# A nanobody against ribonuclease Th1

At the heart of this site on the fungal guanyl-specific ribonuclease Th1 lies a glycine just beyond a helix, where the absence of a side chain lets a partner approach the backbone. The binder was a 114-residue nanobody, numbered sequentially along its chain.

Target sequence: DTATCGKVFYSASAVSAASNAACNYVRAGSTAGGSTYPHVYNNYEGFRFKGLSKPFYEFPILSSGKTYTGGSPGADRVVINGQCSIAGIITHTGASGNAFVACGGT

Starting nanobody: QVQLVESGGGLVQAEGSLRLSCLVSGDISSFLFMGWYRQAPGKQREFVARINYFGITKYADSVRGRFTISKDNSKKTLYLQMGSLQPEDTAVYYCRLLHESDYWGQGTQVTVSS

In silico complex, binder last:
């Protein structure tokens, strides 16, 4: 319910707020501002999402605590599925290139 | 690596009907949305219709009630059924797919004669 991405801590409420925003965009078929977020997350990294089914979508979660509405996405993402279940929190921090690693926490 | 190819455009008389197709080279069983946009000469490209993953549709006010968006996953095709066409509907129509990236087709010309 919480996550730590590199040195950035996210409270359960921050994760919930980001996932709810992502869910609203997914259900509407829209993106935040002029961005391409949310968008399909293919999971080439092979993360285990507790039996959740595709499709998965990634959406920025911001260290500022504000909900993403466009602009720079930063390094961290919440992942939800089509039923708006939280699948995981992932980050480019500590990964090579454009890859992701899972953020810490249970 | 995903390609979108529109077809079905042409010349049609006012009050006529036309069906546009958009063939997708990739899988369309998951996506954020697929949609249709159009651009008339001298005007900005404008939204026409979209369909999200769950089948929920949205239409521009100018086409509501006359156009219907749909998809067929087995044929990897997005459709736009256009009815009660008017000269103001004359434009190049573009297919769009937002998947992991934002993909656009090359466009197909629709010309509605008075």
């Amino acid at each position: 319910d919480t996550a730590t991405c590199g040195k950035v801590f996210y409270s359960a409420s921050a994760v919930s707020a980001a996932s709810n925003a992502a869910c609203n965009y997914v259900r509407a078929g829209s993106t935040a501002g002029g961005s391409t977020y949310p968008h399909v997350y293919n999971n080439y990294e092979g993360f285990r999402f507790k039996g959740l089914s595709k499709p998965f979508y990634e959406f920025p979660i911001l260290s500022s605590g504000k909900t993403y509405t466009g602009g720079s996405p930063g390094a961290d993402r919440v992942v939800i599925n089509g039923q708006c279940s939280i699948a995981g929190i992932i980050t480019h921090t500590g990964a090579s290139g454009n890859a992701f690693v899972a953020c810490g926490g249970t | 690596q995903v390609q979108l190819v529109e077809s079905g455009g042409g010349l049609v008389q006012a009050e006529g009907s036309l069906r546009l197709s958009c063939l997708v080279s990739g899988d369309i069983s998951s996506f954020l949305f697929m949609g249709w946009y159009r651009q008339a000469p001298g005007k900005q490209r404008e939204f026409v219709a979209r369909i999200n993953y769950f089948g929920i549709t949205k239409y521009a006010d100018s086409v509501r009630g006359r156009f219907t968006i749909s998809k067929d996953n087995s044929k990897k095709t997005l459709y736009l059924q256009m009815g009660s066409l008017q000269p103001e509907d004359t434009a190049v129509y573009y297919c769009r797919l937002l998947h992991e990236s934002d993909y656009w087709g090359q466009g197909t010309q629709v010309t509605v004669s008075s």

That glycine, target Gly29, began against binder Leu32 and Phe33 from CDR1 and Arg50 from CDR2, while CDR3 lay along target Thr36 and Val40. All structures and effects described here come from computational prediction of the interface, not from measurement.

## The helix end and the surrounding loops

Applied together to the starting binder, Ser29→Asp and Asn52→Ser were predicted to benefit binding. Binder Ser29 had lacked a steady contact, whereas Asp came just within reach of target Lys54, a complementary charge. Ser52 kept the asparagine's hydrogen bond to the backbone of target Arg27. Either edit could have been responsible, and both entered the working design.

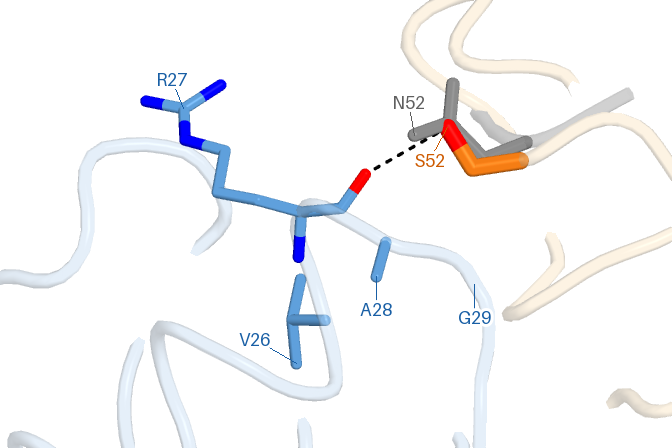
Asn52→Ser beside target Val26 to Gly29, with the old side chain gray, the new one orange and the target blue. Only one of the repeated predictions is pictured each time, with dashes for its possible hydrogen bonds; a bond that most other predictions lack is treated as absent in the text.

Against the target, the Ser52→Met mutant performed far worse than the working design in the prediction. Methionine traded the bond to target Arg27 for packing on Ala28 and Gly29, and binder Ser30, Phe54 and Leu98 each lost a contact. A long side chain here probably displaced the nanobody, so serine stayed.

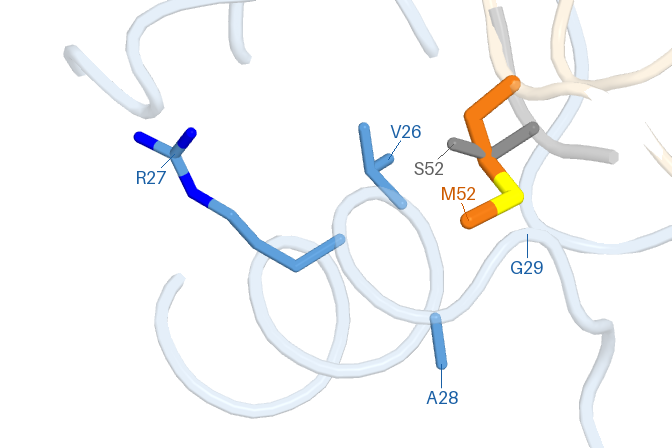
Ser52→Met beside target Val26, Arg27, Ala28 and Gly29.

According to the prediction, the Glu100→Gln mutant bound worse. Binder Glu100 had hydrogen-bonded to target Asn42, and glutamine did so too, adding a backbone bond and packing there, although binder Tyr53 left target Pro55. The richer local contacts did not explain the decline; the lost charge may have mattered. Glutamate remained.

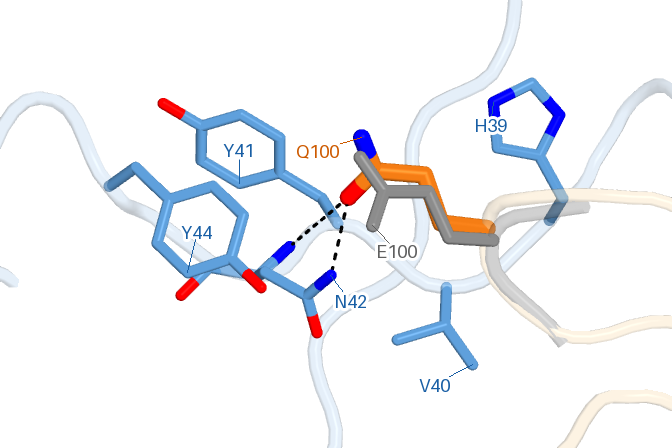
Glu100→Gln near target His39, Val40 and Asn42.

Modeling suggested that with Ile56→Thr the binder gained affinity. Isoleucine had only grazed target Arg27 and Ala28, but threonine hydrogen-bonded to the Arg27 backbone, while binder Ser52 gave up its own bond there. Helix ends expose carbonyls, which a hydroxyl presumably suited better than hydrocarbon did. Thr56 joined the working design.

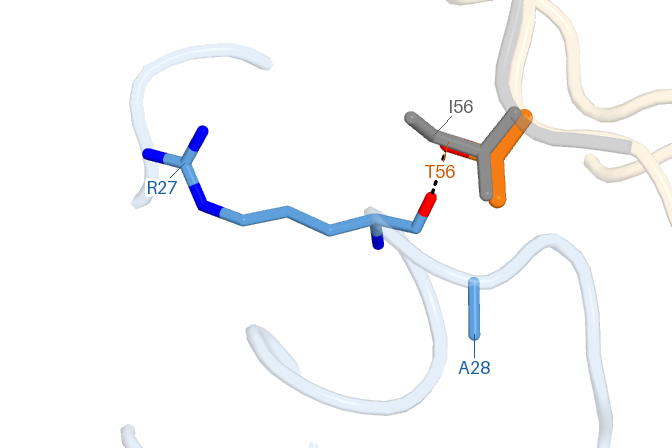
Ile56→Thr beside target Arg27 and Ala28.

Under Arg50→His with Leu98→Asn, predicted binding was worse. Binder Arg50 had bonded to the backbone of target Gly29 and packed on Gly29 and Ser30; the shorter histidine hardly reached Gly29. Asn98 gave up leucine's packing on target Thr36 and His39, only brushing Pro38 and His39. Binder Ser52 regained its backbone bond, but either loss could have outweighed that, and neither edit was kept.

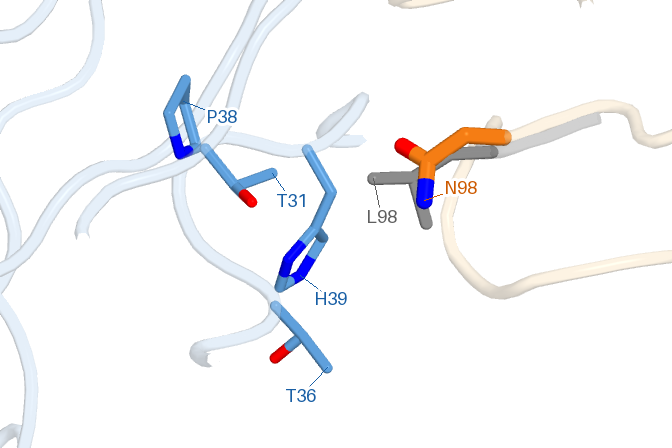
Leu98→Asn among target Thr31, Thr36, Pro38 and His39.

## The surface around target Pro38 and His39

The pair Leu32→Trp and Tyr53→Ser was computed to be strongly destabilizing for binding. Binder Leu32 had nestled among target Val26, Gly29, Pro38 and Tyr57, and Tyr53 had rested on target Pro55. The mutant yielded no reliable binding mode, so crowding by tryptophan and loss of the tyrosine ring were only guesses at the cause. Both edits were dropped.

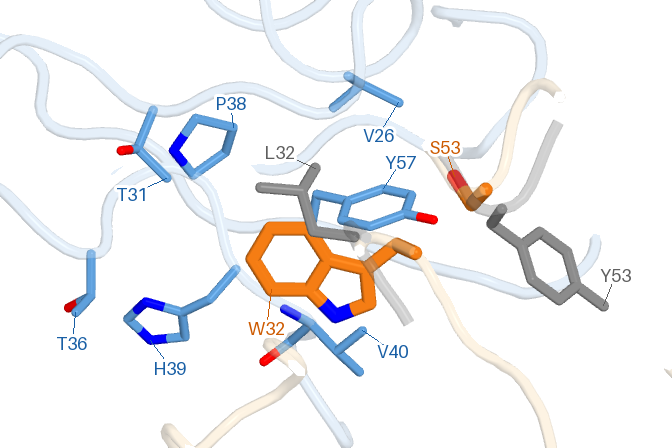
Leu32→Trp and Tyr53→Ser laid onto the working design's pose, with target Val26, Pro38 and Tyr57 among the residues shown.

Glu100→Phe was predicted to be highly detrimental. In the current model, binder Glu100 merely skirted target His39, Val40 and Asn42, whereas phenylalanine packed on His39. That contact did not account for the result. As with glutamine, the negative charge was gone, and the glutamate may have contributed without close contact, so it was retained.

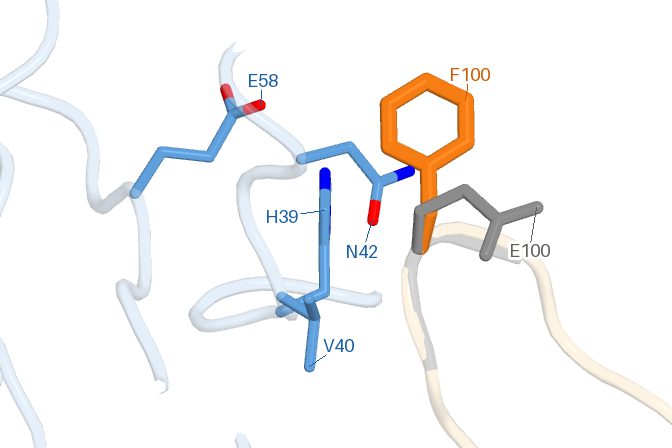
Glu100→Phe near target His39, Val40, Asn42 and Glu58.

The mutant combining Leu32→Ser and Phe33→Gly fared far worse in the model. Ser32 replaced leucine's broad packing with a hydrogen bond to the backbone of target Pro38, and Gly33 scarcely met target Gly29, where the ring had rested. Binder Arg50 shifted from target Gly29 to the Ala28 backbone, binder Ser52 bonded to target Arg27 again, and binder Tyr53 lost target Pro55. Shrinking both neighbors probably hollowed out the center, and the pair was discarded.

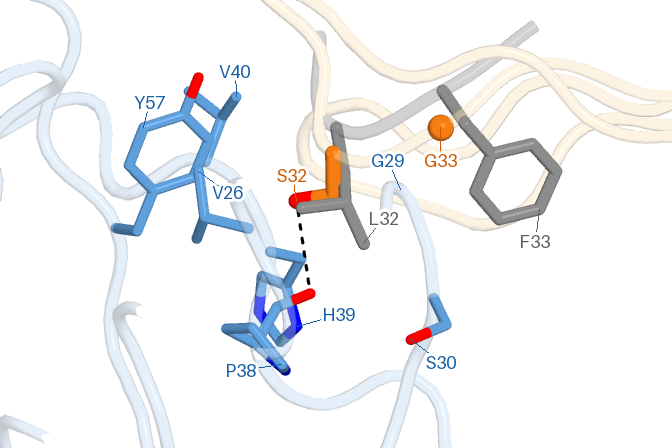
Leu32→Ser and Phe33→Gly facing target Val26, Gly29, Pro38 and Tyr57.

By prediction, the Leu32→Tyr and Leu98→Phe mutant bound much worse. The leucines had covered adjacent patches, around target Pro38 and on target Thr36 and His39. With rings at both positions, the nanobody could not be placed with confidence. Excess bulk at either was plausible, and the leucines stayed.

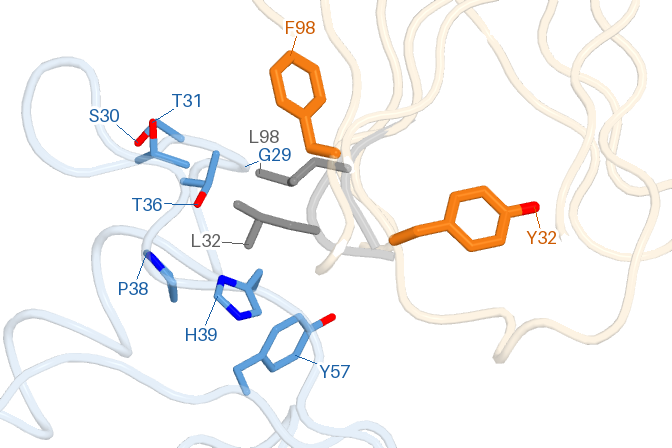
Leu32→Tyr and Leu98→Phe laid onto the working design's pose, near target Gly29, Thr36, Pro38 and His39.

With Leu98→Ile alone, modeling indicated a large loss of affinity. Leucine's packing on target Thr36 and His39 gave way to glancing contact with Pro38 and His39. The isomers are similarly hydrophobic, so shape was the likely issue, isoleucine branching closer to the backbone. The edit was not adopted.

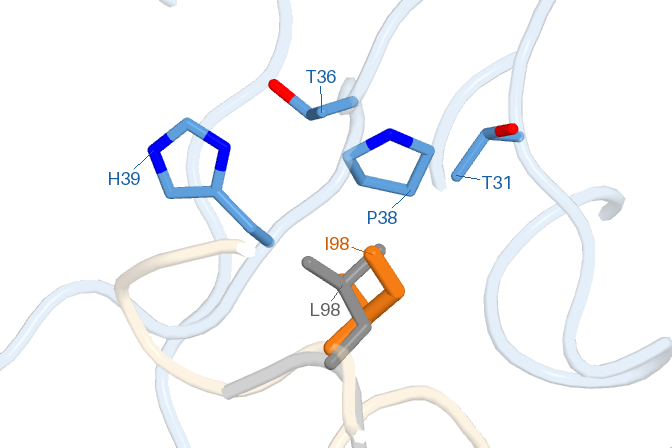
Leu98→Ile among target Thr31, Thr36, Pro38 and His39.

## The target's Val40 loop and the central patch

Under His99→Tyr, predicted binding was better. Tyrosine preserved histidine's backbone-to-backbone hydrogen bond and packing with target Val40, and added a hydrogen bond to target Asn42. Binder Phe54 also gained packing on target Pro55. The longer, hydroxyl-tipped ring seemed able to serve both loop residues, and Tyr99 entered the working design.

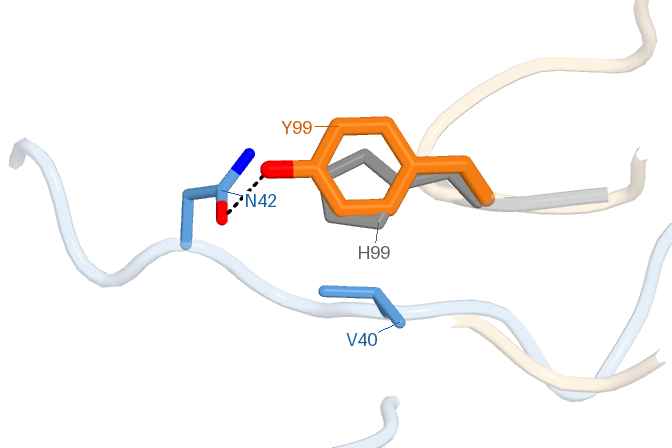
His99→Tyr beside target Val40 and Asn42.

Leu32→Asp was computed to destabilize binding severely, and no trustworthy pose emerged. Aspartate would have put a charge where leucine met the largely nonpolar surface of target Val26, Gly29, Pro38 and Tyr57. Stripping water from a carboxylate there was probably too costly, so leucine remained.

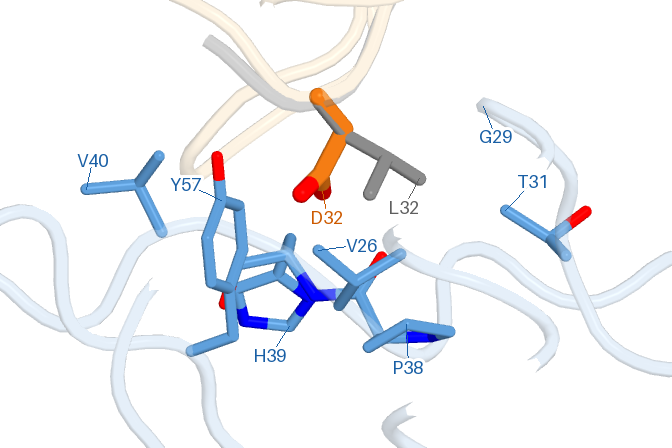
Leu32→Asp laid onto the working design's pose, among target Val26, Gly29, Pro38 and Tyr57.

Together, Phe33→Asn and Glu100→Met were predicted to be very harmful, again leaving the binding mode uncertain. Binder Phe33 had covered target Gly29, and Glu100 had lain loosely by target His39, Val40 and Asn42. Losing the ring, the charge or both could have been to blame. Neither edit was carried forward.

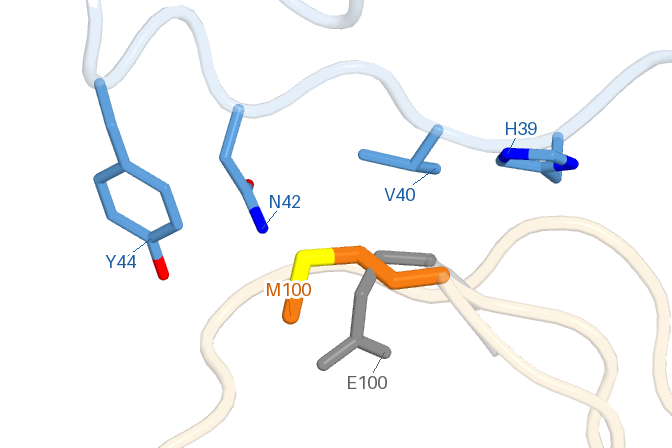
Glu100→Met laid onto the working design's pose, near target His39, Val40, Asn42 and Tyr44.

Leu98→Ile, now alongside binder Tyr99, performed worse than the working design in the prediction. Isoleucine skimmed target Thr31, Thr36, Pro38 and His39 without reproducing leucine's packing on Thr36 and His39, although binder Phe33 picked up target Ser30. The decline was smaller than before but again suggested a mismatch in shape, and Leu98 stayed.

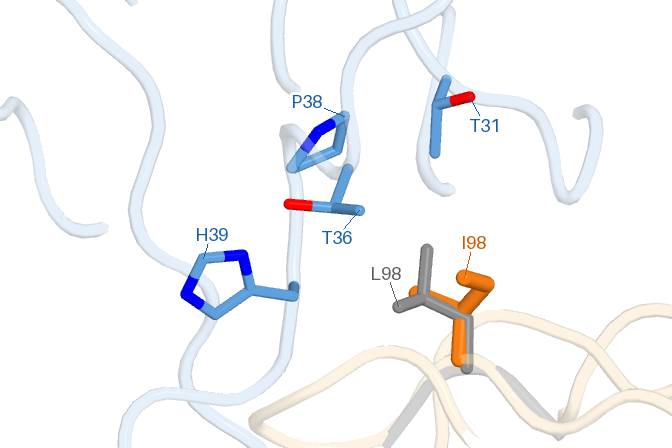
Leu98→Ile beside target Thr31, Thr36, Pro38 and His39.

The Tyr99→Leu mutant was predicted to bind worse. The main-chain bond with target Val40 survived, but the packing on Val40 and the bond to target Asn42 disappeared, as did binder Phe54's contact with target Pro55. The backbone pairing apparently tolerated different side chains, while the extra grip depended on tyrosine, which was kept.

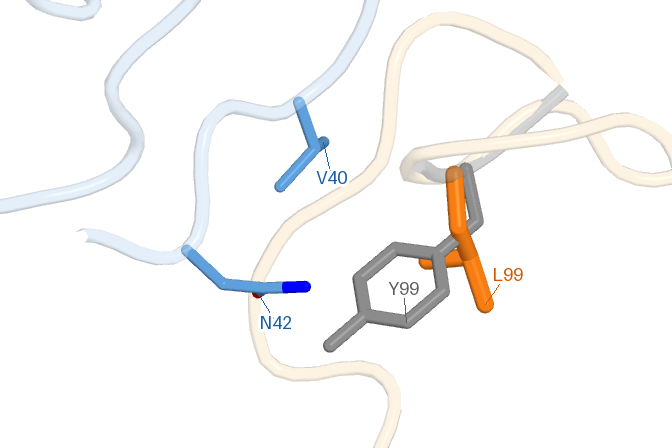
Tyr99→Leu beside target Val40 and Asn42.

## Around target Gly29

Modeling suggested that with Leu32→Thr and Asp102→Ser the binder roughly retained its affinity. Of leucine's packing, threonine kept only target Gly29, but it hydrogen-bonded to the backbone of target Pro38. Ser102 loosened aspartate's contact with target Thr36. Binder Ser30 and Ser52 gained bonds to target Tyr57 and Arg27, respectively, while binder Tyr53 and Phe54 left target Pro55. New polar contacts may have offset the lost packing, and the working design stood unchanged.

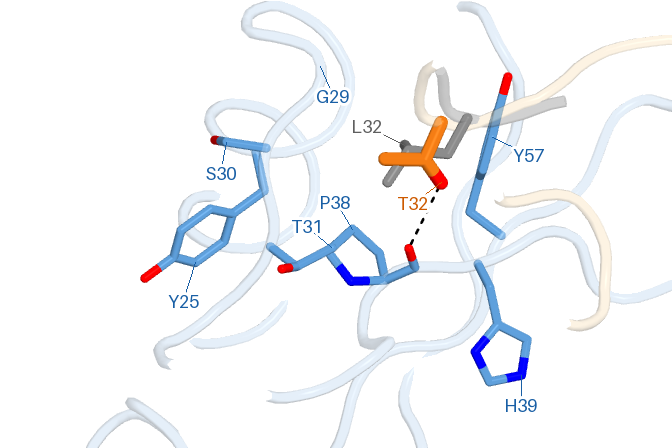
Leu32→Thr near target Gly29, Pro38 and Tyr57.

Under Arg50→Lys, predicted binding was essentially unaffected. Lysine kept the hydrogen bond to the backbone of target Gly29 and exchanged arginine's packing for a bond to target Ser30. Either long, positively charged donor seemed adequate, and arginine remained.

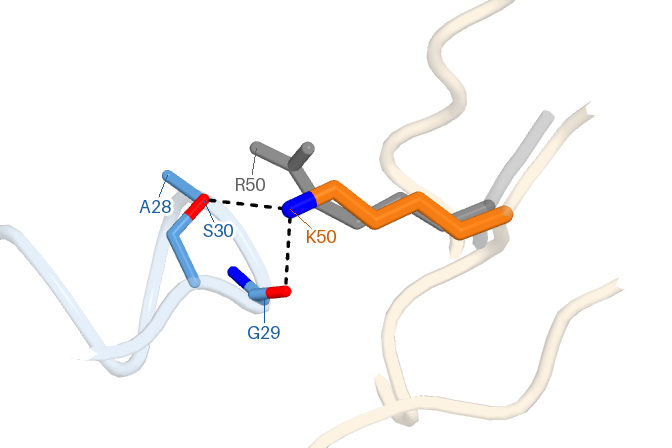
Arg50→Lys beside target Ala28, Gly29 and Ser30.

## The whole interface

The best design carried Ser29→Asp, Asn52→Ser, Ile56→Thr and His99→Tyr, and was predicted to bind far better than the starting nanobody. In its confidently modeled interface, binder Asp29 formed a salt bridge with target Lys54.

Final nanobody: QVQLVESGGGLVQAEGSLRLSCLVSGDIDSFLFMGWYRQAPGKQREFVARISYFGTTKYADSVRGRFTISKDNSKKTLYLQMGSLQPEDTAVYYCRLLYESDYWGQGTQVTVSS

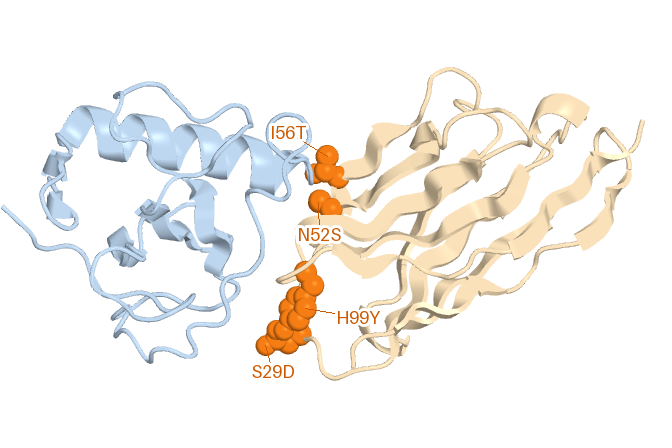
The final complex, with the target pale blue, the binder pale orange and side chains differing from the start as orange spheres.

The predictions favor a closely fitted center, with binder Leu32 among target Val26, Gly29, Pro38 and Tyr57, and binder Phe33 over Gly29. Threonine was tolerated at binder position 32 alongside Ser102, but aspartate was strongly disfavored. Rings or serine at 32, and replacements of Phe33, fared badly too, though only paired edits tested them. Binder position 98 prefers leucine against target Thr36 and His39, even over isoleucine.

Around that center, the models favor hydrogen-bond donors facing the target's backbone: binder Arg or Lys at 50 for target Gly29, and Thr56 for target Arg27, with a small polar residue rather than methionine at 52. They also favor binder Tyr99 spanning target Val40 and Asn42, and Glu100 over neutral replacements. Binder Asp29 opposite target Lys54 and the rings of binder Tyr53 and Phe54 on target Pro55 complete the predicted interface, although their individual contributions were never isolated.